# Side-chain substitutions in a minibinder against a bacterial BMC domain protein

The target was a bacterial BMC domain-containing protein, or possibly one domain of it: MEVNSIARGIEAADAMLKAAQVDLLEAKPVCPGKYIVLICGDVAAVQSSVAAGKTMAAHSVLDDFILPNVHPQVLTAISAATPLTLIKALGIIETFSIASLMVAADTAAKTGQVDLVEIRIGMGIGGKSFVTLTGDVASVESSVAAGVMLASERGMLVDKVVIPSPHDHLKRCLR

The starting design was a 65-residue minibinder: GEHERQREIRYVERRIRIQEYVRGVLERMVAYNPGYDPADVARVRRKFTEHIAQLREELRELRAA

The site on the target included a helical stretch carrying P72, L75, T76 and S79, followed by a loop through A80 to P83. Nearby lay the strand residues D23, L24, L25, C40 and D115. The binder met this surface with two helices and their connecting loop.

All structures and outcomes here came from a predictive model, and real binding may differ. Each candidate was built on, and compared with, the best design up to that point, called the baseline.

## 1. Y21->L

Binder Y21, on the first helix, made a hydrogen bond to the backbone of target L24. With leucine in its place, the candidate ranked worse, and the model could not place it with confidence. A leucine side chain cannot form hydrogen bonds, so the change probably removed an anchor to the target strand.

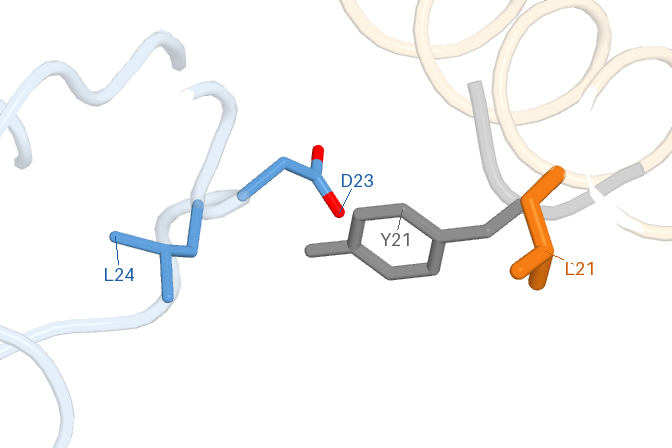
Y21->L near target D23 and L24, with the old side chain in gray, the new one in orange and target residues in blue. Dashes in these pictures mark polar contacts in a single prediction; the text follows the consensus of the predictions, so the two can differ.

## 2. Q19->N/V25->A

Both substitutions shortened side chains on the first helix. Q19 had hydrogen-bonded to the backbone of target S79 and touched A81, while V25 sat against target D23, L25, C40 and L75.

The pair was predicted to be neutral, and the baseline stayed. N19 kept only target A81, and A25 only target D23. Binder M29 and Y32 also lost some packing, but Y21 gained a hydrogen bond to target D23 and L26 reached target P72. These gains may have offset the losses.

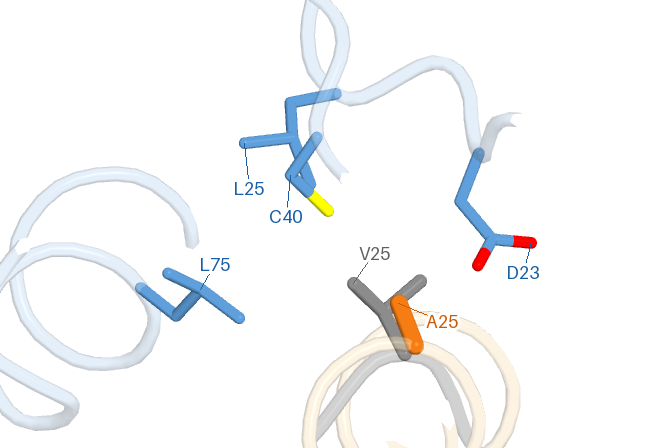
V25->A with target D23, L25, C40 and L75.

## 3. Y32->R

Near the end of the first helix, Y32 rested against target loop residues G41 and D42. The arginine candidate ranked better and became the baseline.

R32 touched the same residues. Elsewhere, binder K47 gained packing against target D115, and R43 lost a hydrogen bond to the backbone of target V114. A positive charge plausibly suited the acidic D42, although no salt bridge appeared between them.

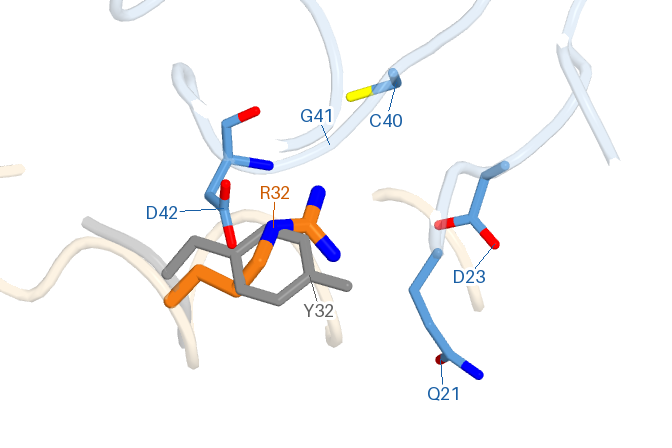
Y32->R beside target G41 and D42, with target Q21, D23 and C40 also drawn.

## 4. Y21->L/H51->Y

This candidate combined leucine at position 21, where tyrosine bonded to the backbone of target L24, with tyrosine at position 51, where histidine on the second helix touched target A81.

The model judged it less likely to bind. L21 made no lasting contact with the target, while Y51 still met A81. The earlier result for Y21->L suggested that the missing hydrogen bond could explain the decline, leaving the effect of Y51 unknown.

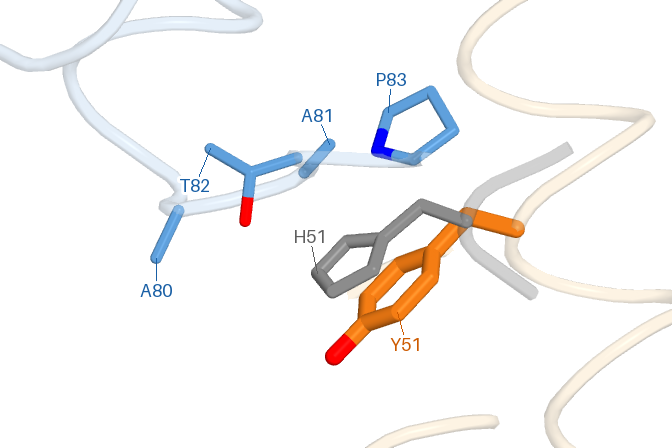
H51->Y next to target A80, A81, T82 and P83.

## 5. V41->F

V41, on the second helix, only grazed target P72. Phenylalanine here was predicted to diminish binding sharply, and no reliable arrangement of the complex emerged. Such a faint original contact explained little, but the large ring may have crowded P72 or disturbed the packing of the binder's own helices.

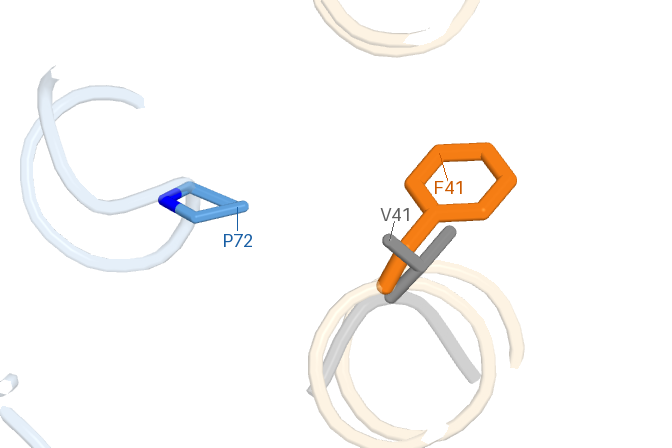
V41->F and target P72.

## 6. Y36->F

From the binder's connecting loop, Y36 lay against target N69 and P72 and hydrogen-bonded to the backbone of V70. Phenylalanine, which differs only in lacking the hydroxyl, ranked worse.

The ring kept its contacts with N69 and P72, but the bond to V70 was gone. This was good evidence that the hydroxyl itself contributed, probably by satisfying an exposed backbone group.

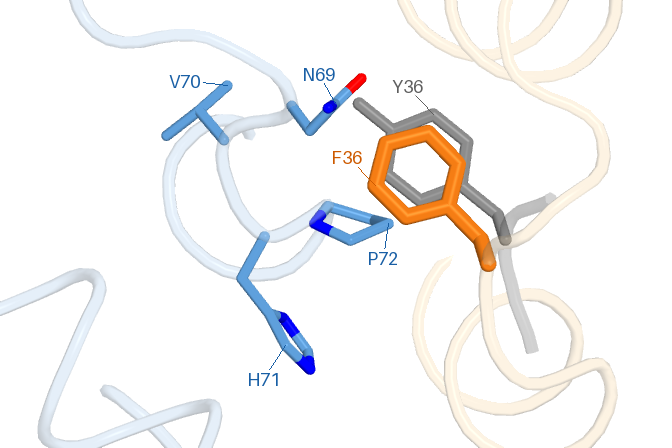
Y36->F along target N69, V70, H71 and P72.

## 7. Q19->R/L26->Y

Two residues on the first helix were enlarged. Q19 had bonded to the backbone of target S79 and touched A81, and L26 had leaned on target L75.

The candidate was far less likely to bind, by the model, and its position on the target was uncertain. Arginine may have fitted the backbone poorly, or tyrosine may have been too bulky beside L75. The two effects could not be separated.

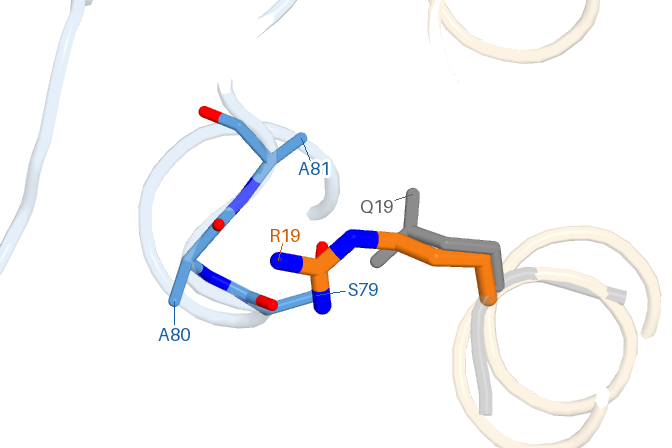
Q19->R near target S79, A80 and A81, with the candidate laid onto the earlier design's pose.

## 8. V25->M

Binder V25 nestled among target D23, L25, C40 and L75. Methionine was predicted to be strongly deleterious and left the model without a trustworthy binding mode.

Since alanine had been tolerated here alongside Q19->N, the likely problem was size. Methionine is hydrophobic like valine, but its longer side chain may not have fitted this enclosed spot.

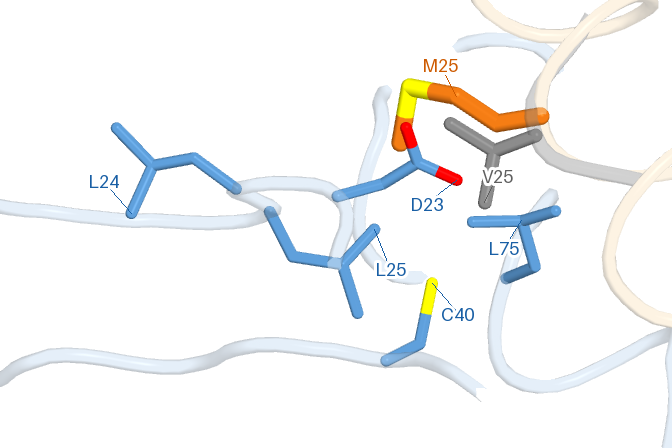
V25->M among target D23, L24, L25, C40 and L75.

## 9. K47->M

On the second helix, K47 formed a salt bridge with target D115 and a hydrogen bond to Q73, and it packed against T76, P83 and D115. Methionine was predicted to boost binding greatly, and this candidate became the baseline.

M47 gave up the polar interactions and settled against target T76, T82 and P83. The threonine methyl groups and proline ring offer nonpolar surface, which probably suited an uncharged chain of similar reach. Lysine's salt bridge may not have repaid the cost of partly shielding its charge from water.

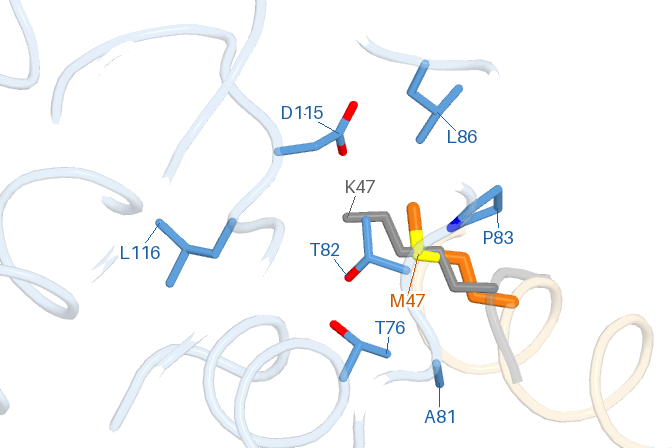
K47->M with target T76, A81, T82, P83, L86, D115 and L116.

## 10. I18->F

I18, on the first helix, had no persistent contact with the target. Phenylalanine left the ranking about the same and was not kept. The ring reached target S79, while binder M29 lost touch with target C40. Either the changes cancelled, or a small polar serine offered the ring little useful surface.

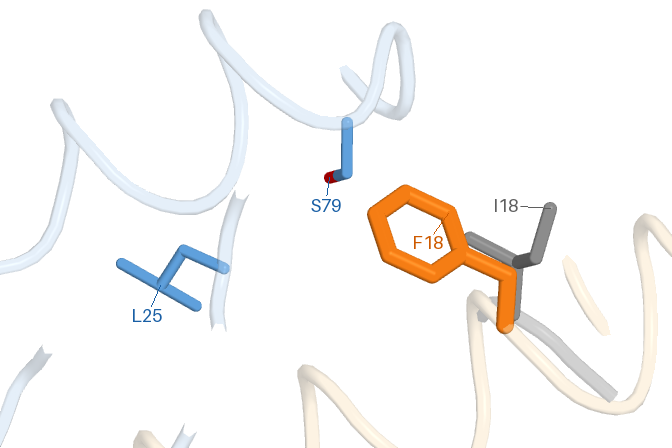
I18->F near target L25 and S79.

## 11. Y36->S/R43->N

Y36 had covered target N69, V70 and P72 and bonded to the V70 backbone. R43, on the second helix, had formed a salt bridge with target D115. With both shortened, the candidate ranked far worse.

S36 no longer held onto the target, N43 made a hydrogen bond in place of the salt bridge, and binder M29 lost its contact with target C40. Serine has a hydroxyl but apparently lacked the reach to use it. Either substitution could have contributed to the drop.

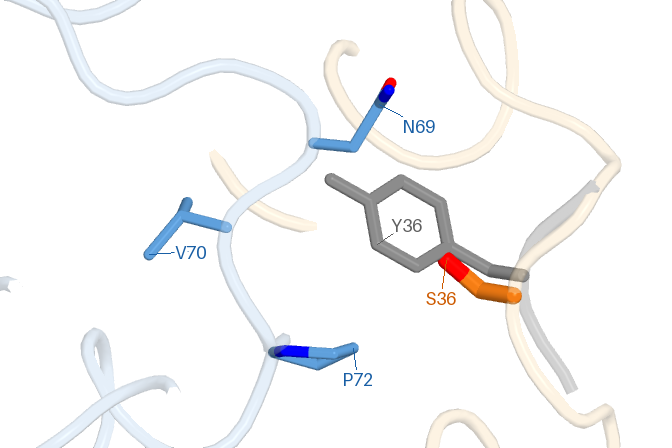
Y36->S with target N69, V70 and P72.

## 12. R32->P

R32 lay against target G41 and D42. The model predicted proline to be highly deleterious.

P32 made no stable contact, and neighboring binder residues shifted. R28 lost its packing on target D23, M29 traded target P72 and L75 for G41, and V30 met target P72. Proline cannot donate a backbone hydrogen bond, so it probably distorted the end of the helix.

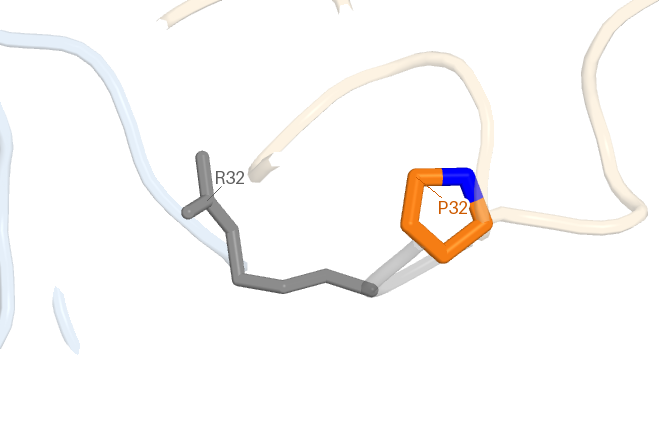
R32->P, with the old binder laid onto the new pose and no target residue close enough to be drawn.

## 13. V44->A/H51->S

Both substitutions reduced side chains on the second helix. V44 had touched target P72, Q73 and T76, and H51 had touched target A81. The pair was predicted to be beneficial and became the baseline.

A44 kept only P72, and S51 stayed against A81. On the first helix, R15 and Q19 gained hydrogen bonds to the backbone of target A80, although R15 also came near the like charge of target R175. Smaller side chains may have let the binder seat more favorably, but neither substitution could be credited alone.

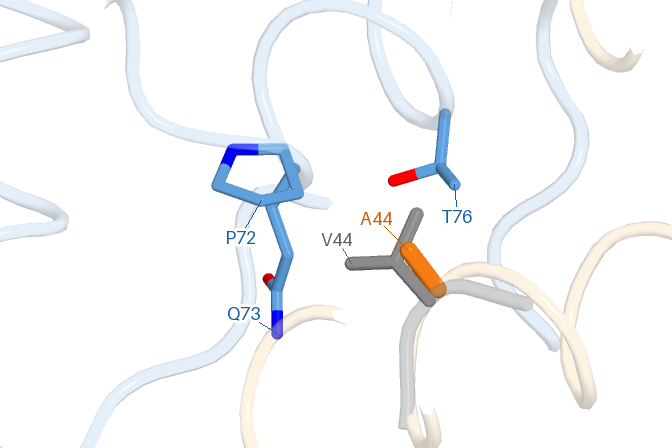
V44->A facing target P72, Q73 and T76.

## 14. A44->V/M47->N

This candidate restored valine at position 44, where alanine touched target P72. It also put asparagine in place of M47, which by then contacted target T76, T82, P83 and D115.

It ranked far worse. V44 met P72 and Q73, while N47 hydrogen-bonded to D115 and packed only against P83. Lost nonpolar packing was a plausible cause, with renewed bulk at position 44 perhaps adding to it.

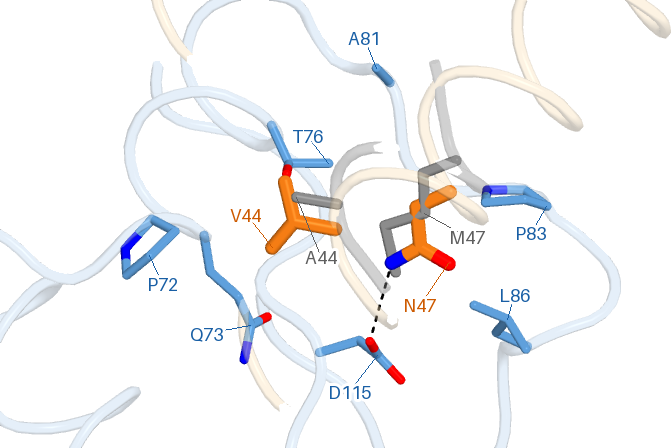
A44->V/M47->N with target P72, Q73, T76, A81, P83, L86 and D115.

## 15. M47->N

Here asparagine alone replaced the methionine that spanned target T76, T82, P83 and D115. It was predicted to diminish binding, though less severely than the preceding pair.

N47 retained only P83, and binder V22 gained a contact with target L25. Like the lysine result, this suggested that the position needed a long, nonpolar side chain. The comparison also implied that alanine was preferable to valine at position 44, at least alongside N47.

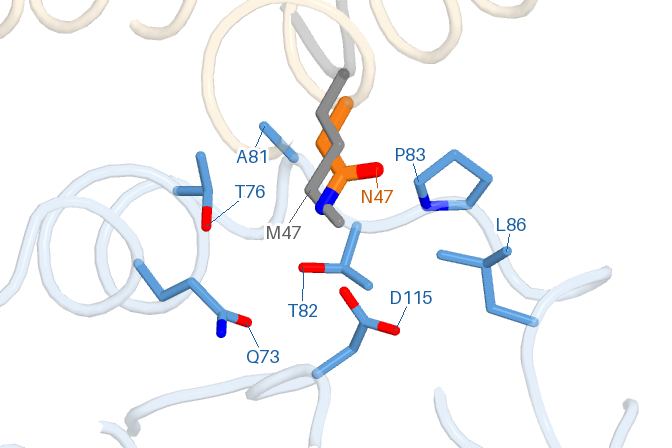
M47->N with target Q73, T76, A81, T82, P83, L86 and D115.

## 16. Y21->W

Tryptophan replaced the tyrosine that bonded to the backbone of target L24. Predicted binding was essentially unchanged, so the baseline was retained.

W21 also made a hydrogen bond to that backbone, presumably through its indole NH. Set beside leucine, this suggested that the position wanted a side chain able to reach the strand and donate a hydrogen bond.

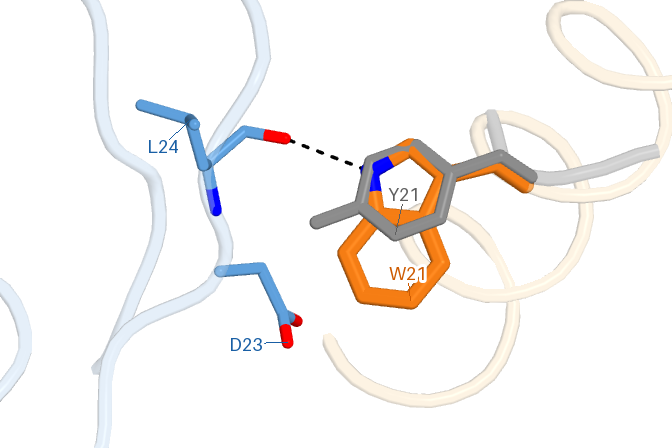
Y21->W beside target D23 and L24.

## The final design

The best design was candidate 13, carrying Y32->R/V44->A/K47->M/H51->S. It ranked far better than the starting design, and its interface was predicted with confidence.

Final sequence: GEHERQREIRYVERRIRIQEYVRGVLERMVARNPGYDPADVARARRMFTESIAQLREELRELRAA

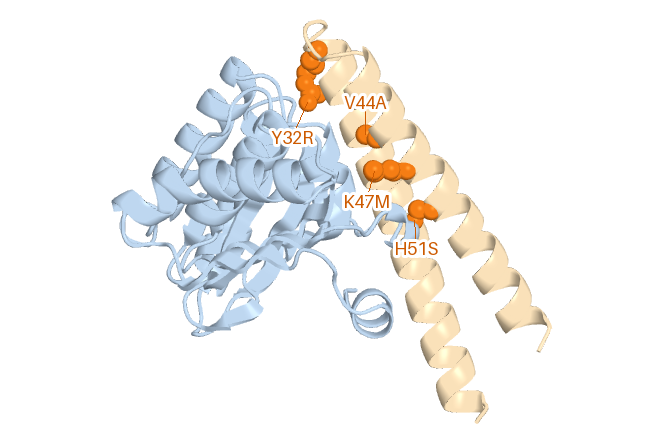
The whole final complex, with the target in pale blue, the binder in pale orange and side chains that differ from the start as orange spheres.

## What this target wants from a binder

The predictions favored a closely fitted hydrophobic center. Binder V22, V25, L26, M29 and F48 gathered around target L75, and methionine at position 47, the substitution with the largest predicted gain, covered target T76, T82 and P83. Small residues at binder positions 44 and 51 were favored as a pair.

Around that center, the model preferred side chains that could hydrogen-bond to target backbone: tyrosine or tryptophan at position 21 for L24, and tyrosine at position 36 for V70. Binder R15 and Q19 made similar bonds near target A80, and D40 bonded to target H71, though none was tested alone. Arginine was favored over tyrosine at position 32, beside target D42. Binder R28 and R43 paired with target D23 and D115, but their individual value was not established.

The predictions argued against extra bulk at binder positions 25 and 41, proline at 32, lysine or asparagine at 47, and losing the hydrogen bonds from 21 and 36. The paired changes Q19->R/L26->Y and Y36->S/R43->N were also strongly disfavored.